# Recognition of a DUF655 Protein by an Antibody Fv

The target is a DUF655 domain-containing protein from Burkholderiales.

Target sequence: MFCHTALALDINQANEAELDSIKGMGPALSAKVLKARSLGAFKDWSDLMQRVSGIRQNKAQQLSEQGLTVNGQTFATKP

Starting Fv, numbered sequentially along each chain: VH: QVQLVQSGAEVKKPGSSVKVSCKASGGSFSTHPTHWVRQAPGQGLEWMGEILPILGTWDYNQRFKGRVTITADESTSTAYMELSSLRSEDTAVYYCARAFGEGLAFWFDIWGQGTLVTVSS VL: DIVMTQTPLSLSVTPGQPASISCRSSQSLQYEENKSELHWYLQKPGQSPQLLIYEVSNRASGVPDRFSGSGSGTDFTLKISRVEAEDVGVYYCMQFFDRPLTFGQGTKLEIK

Structure prediction before any mutation:
């Protein structure tokens, strides 16, 4: 008996409720993400981290481990 | 070439507020975060928070929760840091600094000259 | 919070002699293979801090090549091959890896 549902969640397509559901992505941080996204889609993790001050190395790793992607890319902090 | 010029020294009474300004010249204000770092006399450096002016989004060191507000005015290329409920322990030089980065890393490449805030009765 | 620990906290050096400053972080600052988000600043007397070395080993513009940085993970070193009078001041390591951003306590360099 296998459960097959795993949804990748891309930062450029996620709605506010989907962002808020990620541990470590509280309402304050998701609001910053959505505000930045309204001025332009995020190109990659570097762009996301540059424009959203609350997302640095540890946070990016935590969010990516929960399935968050930027244009389909996972965050890679370590080999 | 970018420069950060801060407002002048201030003397404040305990319980009051101070608002320090940091004017950027030479471009790039809106697209680069401005950070605030303070240094008490004879002490080290303590990060206070940051703002990205184009978005107006800001963040702060939790030790200052409820007392610090960081804002920016794009029309004057000026960032502001306001610290309320001042205590004598808040006597320090307050610096602004510009964050610059490549890829996944950032550093402070430009610093303001510092603003001495003295809190005394 | 990432704690940054510098040793020694004070150095007194004869001009022309080498100096070495250690910085240790409470957790790894590595963000990519062979890349750590660790920087060094120099604060000369009466001045604001200035960028000395970024990303462990890259000298900022105008910094003499007698300054070098090395290290990885949690252990980092700043070296001055031959100390000159203009090198006096307080040296800080700083991590930009996670919020809050944190600095070492500083190492004061003086001339004997």
């Amino acid at each position: 008996m296998f459960c097959h549902t795993a949804l990748a969640l891309d930062i450029n397509q996620a709605n506010e409720a989907e962002l808020d559901s990620i541990k470590g992505m509280g309402p304050a941080l998701s609001a910053k993400v959505l505000k930045a996204r309204s001025l332009g889609a995020f190109k990659d993790w570097s762009d996301l981290m540059q424009r959203v001050s609350g997302i640095r190395q540890n946070k990016a790793q935590q969010l990516s481990e929960q399935g968050l992607t930027v244009n389909g890319q996972t965050f890679a902090t370590k080999p | 070439q970018v420069q950060l010029v801060q407002s002048g020294a201030e003397v404040k009474k305990p319980g009051s507020s101070v608002k320090v300004s940091c004017k950027a010249s030479g471009g790039s204000f809106s697209t680069h975060p401005t950070h605030w770092v303070r240094q008490a006399p004879g002490q080290g450096l303590e990060w206070m928070g940051e703002i990205l002016p184009i978005l107006g989004t800001w963040d702060y060191n939790q030790r200052f929760k409820g007392r610090v507000t960081i804002t920016a005015d794009e029309s004057t290329s000026t960032a502001y840091m306001e610290l309320s409920s001042l205590r004598s322990e808040d006597t320090a030089v307050y610096y602004c600094a510009r964050a610059f980065g490549e890829g996944l890393a950032f550093w402070f490449d430009i610093w303001g000259q510092g603003t001495l805030v003295t809190v005394s009765s | 919070d990432i704690v940054m620990t510098q040793t020694p906290l004070s150095l007194s050096v004869t001009p022309g002699q080498p100096a070495s400053i250690s910085c240790r972080s409470s957790q790894s600052l590595q963000y990519e293979e062979n890349k750590s988000e660790l920087h060094w600043y120099l604060q000369k007397p009466g001045q604001s801090p200035q960028l000395l070395i970024y990303e462990v080993s890259n000298r900022a513009s105008g910094v003499p090549d007698r300054f070098s940085g090395s290290g990885s993970g949690t252990d980092f070193t700043l070296k001055i091959s031959r100390v000159e009078a203009e090198d006096v001041g307080v040296y800080y390591c700083m991590q930009f890896f996670d919020r809050p951003l944190t600095f070492g306590q500083g190492t004061k360099l003086e001339i004997k």

All structures and binding outcomes described here are computed, not measured.

## The loops facing target residues 32 to 58

The first variant combines VH F106H with VL F96E, and its predicted affinity stands far below that of the starting Fv, which remains the working design. Originally VH Phe106 rests against target Gln50, while VL Phe96 lies along target Arg56 and hydrogen-bonds to it through the backbone. Both substitutions trade a nonpolar ring for a more polar group. Lost packing is a plausible cause, but the variant cannot be placed reliably on the target, so its own contacts are unknown.

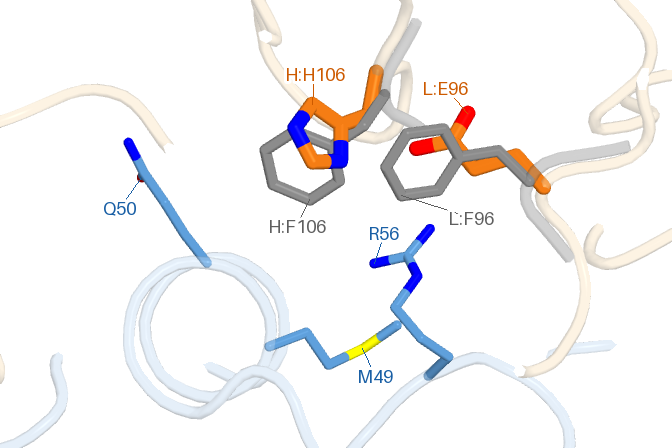
VH F106H and VL F96E are overlaid on the starting pose, with old side chains gray, new ones orange, and target Met49, Gln50 and Arg56 blue. Each close-up shows one of several predicted models, with close polar atoms joined by dashes; a bond that most other predictions lack is treated as absent in the text.

With VH L52W and VL Y31Q, the Fv is predicted to bind far more loosely. In the working design, VH Leu52 leans on target Arg51 and VL Tyr31 on target Gln57. Tryptophan may crowd the first site and glutamine may cover the second poorly, though no dependable structure emerges to test either idea.

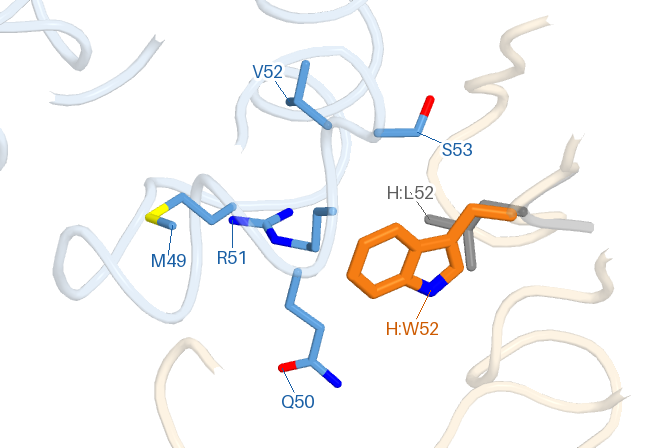
VH L52W is overlaid on the starting pose beside target Gln50, Arg51 and Ser53.

Following VH L52A and VH D59K, the modelled complex is far less stable. Alanine removes most of the side chain that meets target Arg51, and lysine reverses the charge of VH Asp59, the salt-bridge partner of target Lys32. A gap and charge repulsion are both reasonable suspects, but the new binding geometry is uncertain.

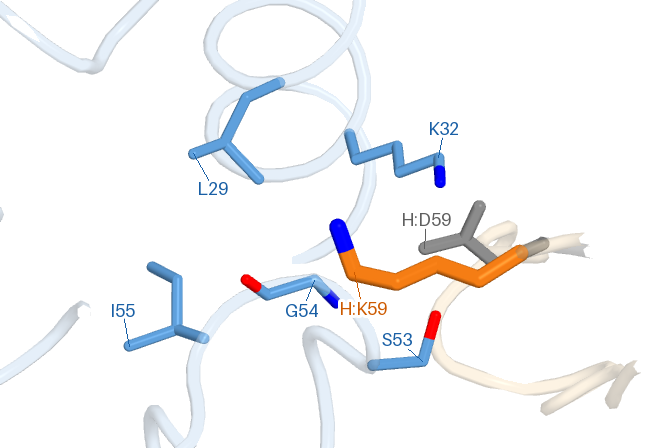
VH D59K is overlaid on the starting pose near target Lys32, Ser53 and Gly54.

Computed affinity following VH L52W and VH F106A turns out far lower. The pair adds bulk beside target Arg51 and removes the ring that meets target Gln50, and again no trustworthy arrangement results. VH Leu52 is never replaced alone, so its share in these losses stays unresolved.

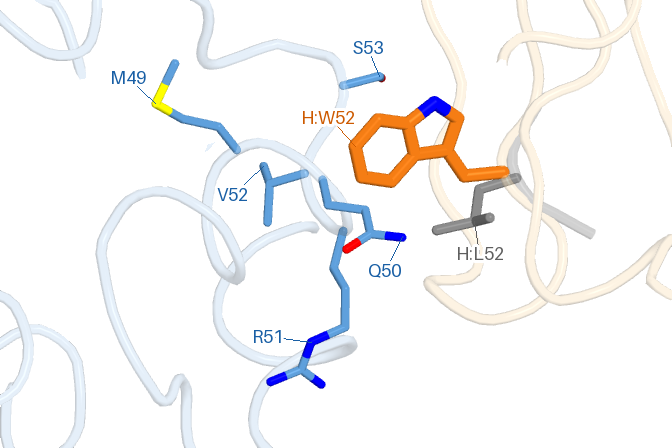
VH L52W is superimposed on the starting pose alongside target Met49 through Ser53.

Predicted affinity after VH L104D and VL D98F falls far below that of the working design. VH Leu104 nestles against target Ser46, Met49 and Phe75, a largely nonpolar patch where a carboxylate would probably pay heavily for shedding its water. Phenylalanine, meanwhile, cannot reproduce the hydrogen bond from VL Asp98 to target Asn58. Both explanations rest on the old contacts, since the variant has no well-defined placement.

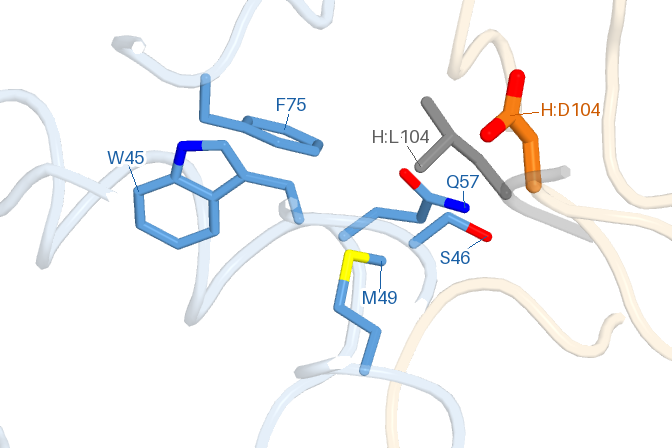
VH L104D is overlaid on the starting pose among target Trp45, Ser46, Met49 and Phe75.

## Around target Gln50, Ser53 and Arg56

Carrying VH P33F, VH G101Q and VL E37S, the Fv is predicted to bind far more tightly, and this variant becomes the working design. Neither the proline nor the glycine makes a lasting contact. In their place, VH Phe33 spreads across target Gln50, Ser53 and Arg56, while VH Gln101 meets target Gln50 and hydrogen-bonds to the backbone of target Ser46.

The serine in VL gives up the glutamate's salt bridge to target Arg56 and its hydrogen bond to target Gln57, but VH Glu50 now pairs with that arginine. VH Leu104 shifts from target Met49 to Trp45, and its loop loses some backbone hydrogen bonding. Filling unused space probably outweighs these losses, although no single substitution can be credited.

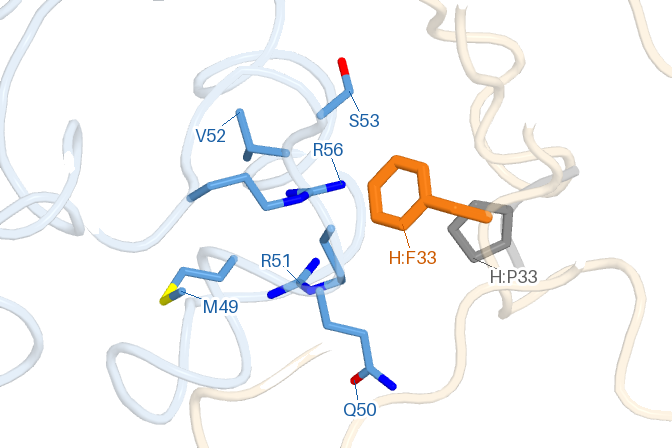
VH P33F is shown with target Gln50, Val52, Ser53 and Arg56.

Following VH W58T and VH Q101Y, the complex is predicted to be more stable, and both are carried forward. VH Thr58 keeps the tryptophan's backbone hydrogen bond to target Lys32 and adds one to target Ser53. VH Tyr101 stays against target Gln50 but loses the bond to target Ser46. VH Glu50 and VH Asp59 also gain contact with target Gly54, suggesting that the smaller threonine lets CDR-H2 settle closer, though the tyrosine may contribute too.

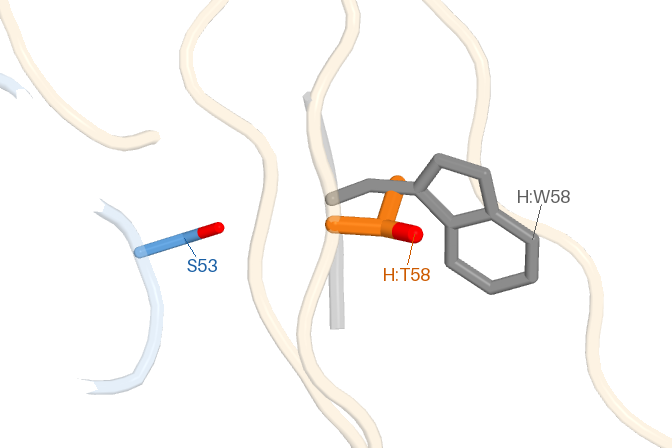
VH W58T is shown beside target Ser53.

Modelled affinity following VL Q30E and VL R99D turns out higher, and the pair joins the working design. VL Arg99 sits near the like charge of target Lys59, whereas VL Asp99 forms a salt bridge with target Arg56. VH Asp59 now also pairs with that arginine, and VL Leu101 rests against it. VL Glu30 loses a backbone hydrogen bond to target Gln61 and remains against target Lys78 without a salt bridge. Both substitutions make the Fv more negative opposite basic residues, so better charge complementarity is the likely explanation.

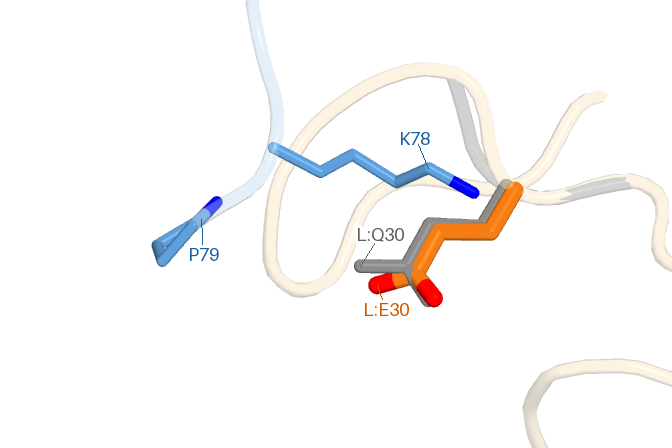
VL Q30E is shown beside target Lys78 and Pro79.

## The target helix from Lys32 to Leu39

Expected affinity after VH L55Y and VH T57D stands about level with that of the working design, which is kept. VH Tyr55 preserves the leucine's contacts with target Ala36 and Leu39 and adds a hydrogen bond to target Arg51. VH Asp57 stays against target Lys32 and gains a salt bridge to target Lys35. These new polar bonds may only repay the cost of separating their partners from water.

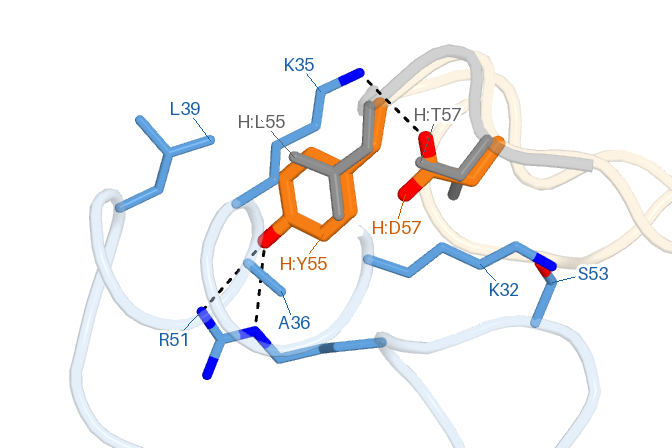
VH L55Y and VH T57D are shown with target Lys32, Lys35, Leu39 and Arg51.

## The VL loops and target Arg56 to Asn58

With VH A105V, VL D98Y and VL L101Y, the Fv is predicted to bind more loosely. VH residue 105 only grazes target Gln57 in either form. VL Tyr98 touches target Asn58 without the aspartate's hydrogen bond, and VL Tyr101 takes the leucine's place against target Arg56. Despite some contacts gained elsewhere, VH Asp59 loses its salt bridge to that arginine and VL Phe97 its backbone hydrogen bond to target Gln57. The larger rings may disturb this polar network.

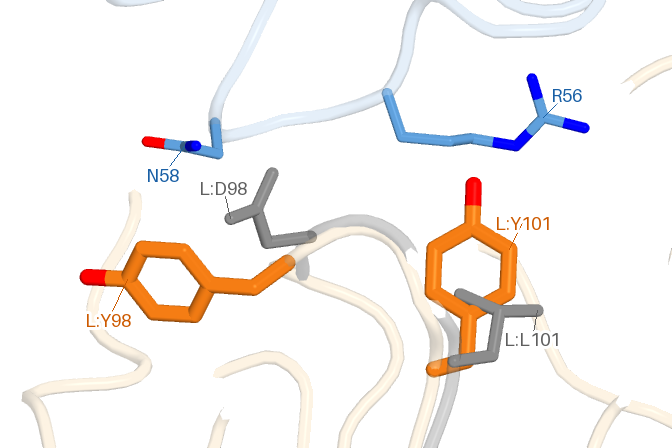
VL D98Y and VL L101Y are shown with target Arg56 and Asn58.

Following VL Y31A and VL D98I, the computed complex is less stable. The tyrosine ring lies against target Gln57, whereas alanine merely brushes that residue, along with target Gln61 and Phe75. VL Ile98 still meets target Asn58 but has no side-chain group that can hydrogen-bond to it. Either loss could account for the decline.

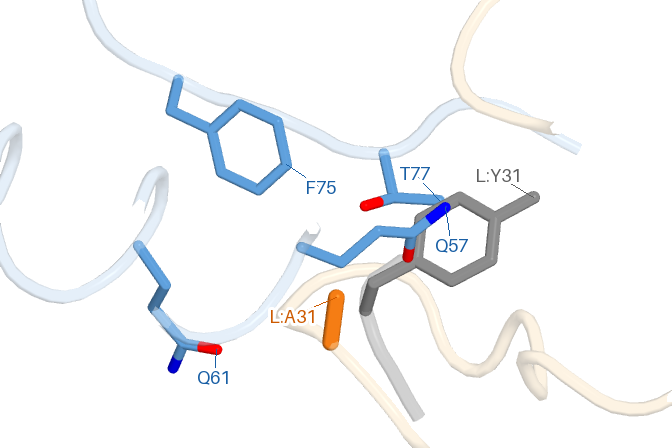
VL Y31A is shown with target Gln57, Gln61 and Phe75.

Predicted affinity following VL E32Q and VL F96D comes out lower. VL Gln32 retains little of the glutamate's contact with target Ala76, and VL Asp96 exchanges ring packing against target Arg56 for a hydrogen bond to target Gln57. VH Asp59 loses its salt bridge, and VH Phe106 parts from target Met49 and Gln50. Both acids tried at VL position 96 thus occur in poorer variants, hinting that target Arg56 benefits from a nonpolar neighbour as well as from countercharges.

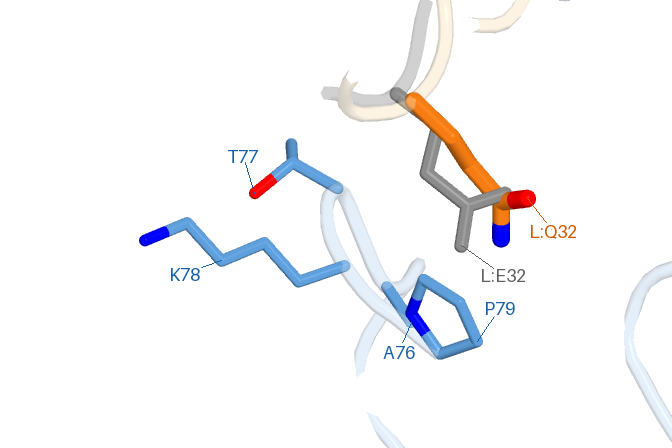
VL E32Q is shown beside target Ala76 through Pro79.

## The interface edges and the patch around target Phe75

Bearing VH T57A and VL E30N, the Fv is expected to bind much like the working design, and neither substitution is retained. Alanine gives up the threonine's contact with target Lys32, and asparagine the glutamate's contact with target Lys78, while VH Leu55 picks up target Arg51. The lost contacts appear to be minor or readily offset.

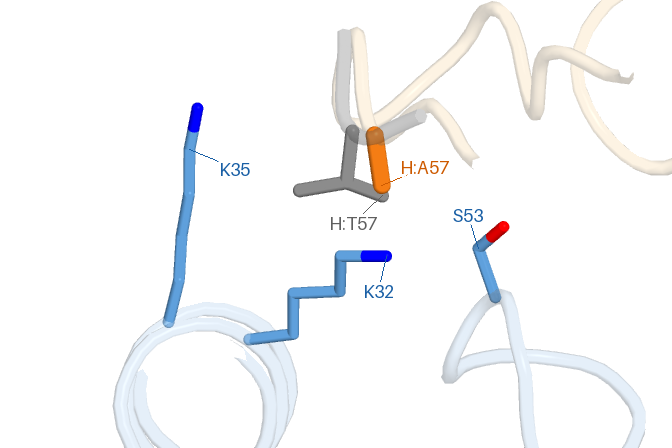
VH T57A is shown with target Lys32, Lys35 and Ser53.

Following VH Y101Q and VH L104F, the modelled complex is about equally stable, so the working design stands. VH Gln101 restores the hydrogen bond to the backbone of target Ser46. VH Phe104 keeps the leucine's contacts with target Trp45, Ser46 and Phe75 and extends to Met49 and Ala76, but VH Phe106 loses touch with target Gln50. The patch seems to have room for a ring, with no net benefit in this pairing.

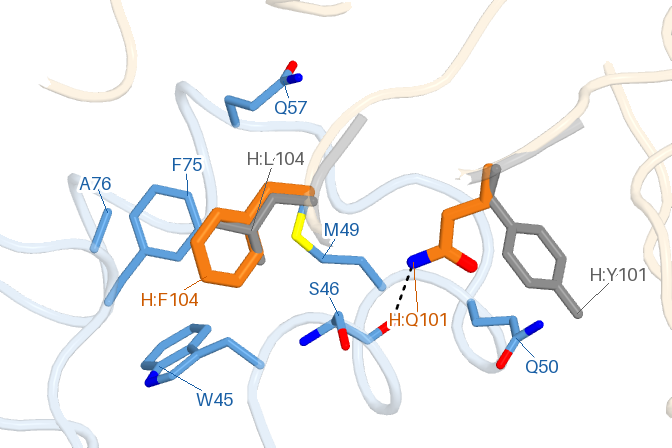
VH L104F and VH Y101Q are shown with target Trp45, Ser46, Met49, Gln50 and Phe75.

Computed affinity following VL Y31S and VL L101Q turns out lower. Serine loses the tyrosine's hold on target Gln57, and glutamine makes only glancing contact with target Arg56, where leucine sits firmly. VH Asp59 also switches its salt bridge from that arginine to target Lys32. The result is consistent with a need for packing around both target side chains, though it does not separate their contributions.

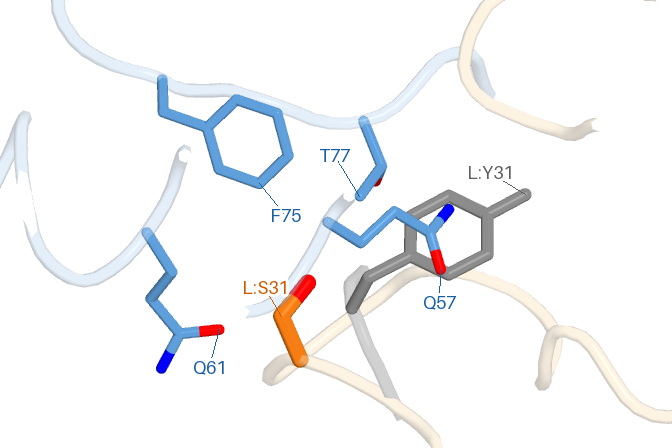
VL Y31S is shown with target Gln57, Gln61, Phe75 and Thr77.

Predicted affinity after VH L104N and VL E30Q stands roughly level with that of the working design, which stays unchanged. VH Asn104 leaves target Trp45 but touches Met49 and Phe75, hydrogen-bonds to target Ser46 and keeps the backbone bond to target Gln57. VL Gln30 lets go of target Lys78. A neutral polar residue therefore seems acceptable at VH position 104, so the earlier loss with aspartate may reflect its charge, the accompanying VL D98F, or both.

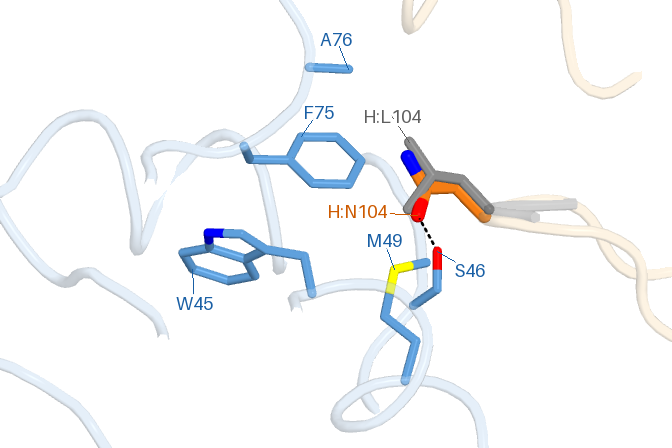
VH L104N is shown among target Trp45, Ser46, Met49 and Phe75.

## The whole interface

The best design overall carries VH P33F, W58T and G101Y with VL Q30E, E37S and R99D. Its interface is modelled with confidence, and it is predicted to bind far better than the starting Fv.

Final sequence: VH: QVQLVQSGAEVKKPGSSVKVSCKASGGSFSTHFTHWVRQAPGQGLEWMGEILPILGTTDYNQRFKGRVTITADESTSTAYMELSSLRSEDTAVYYCARAFYEGLAFWFDIWGQGTLVTVSS VL: DIVMTQTPLSLSVTPGQPASISCRSSQSLEYEENKSSLHWYLQKPGQSPQLLIYEVSNRASGVPDRFSGSGSGTDFTLKISRVEAEDVGVYYCMQFFDDPLTFGQGTKLEIK

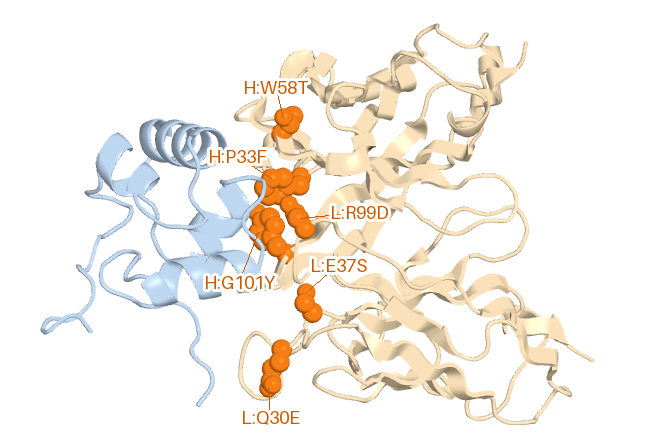
The final complex is shown with the target pale blue, the Fv pale orange, and side chains that differ from the start as orange spheres.

The predictions favor a binder that surrounds target Arg56 with both negative charge and nonpolar surface. VH Glu50, VH Asp59 and VL Asp99 supply the carboxylates, while VL Phe96 and VL Leu101 supply the packing. For the adjacent target Gln57 and Asn58, they favor an aromatic ring at VL position 31, the backbone hydrogen bonds of VL Phe97, and a hydrogen-bonding aspartate at VL position 98. Every variant replacing that aspartate fares worse, although none changes it alone.

Across target Met49 to Ser53, the favored arrangement has phenylalanine at VH positions 33 and 106, leucine at VH 52, the compact threonine at VH 58, and a side chain long enough to reach target Gln50, such as tyrosine or glutamine, at VH 101. VH position 104 accommodates leucine, phenylalanine or asparagine in the combinations tried, and VH 55, VH 57 and VL 30 also appear tolerant.

On the evidence of these combined substitutions, the predictions argue against positive charge at VH 59 or VL 99, acids at VH 104 or VL 96, small side chains at VL 31, and bulky hydrophobic ones at VL 98.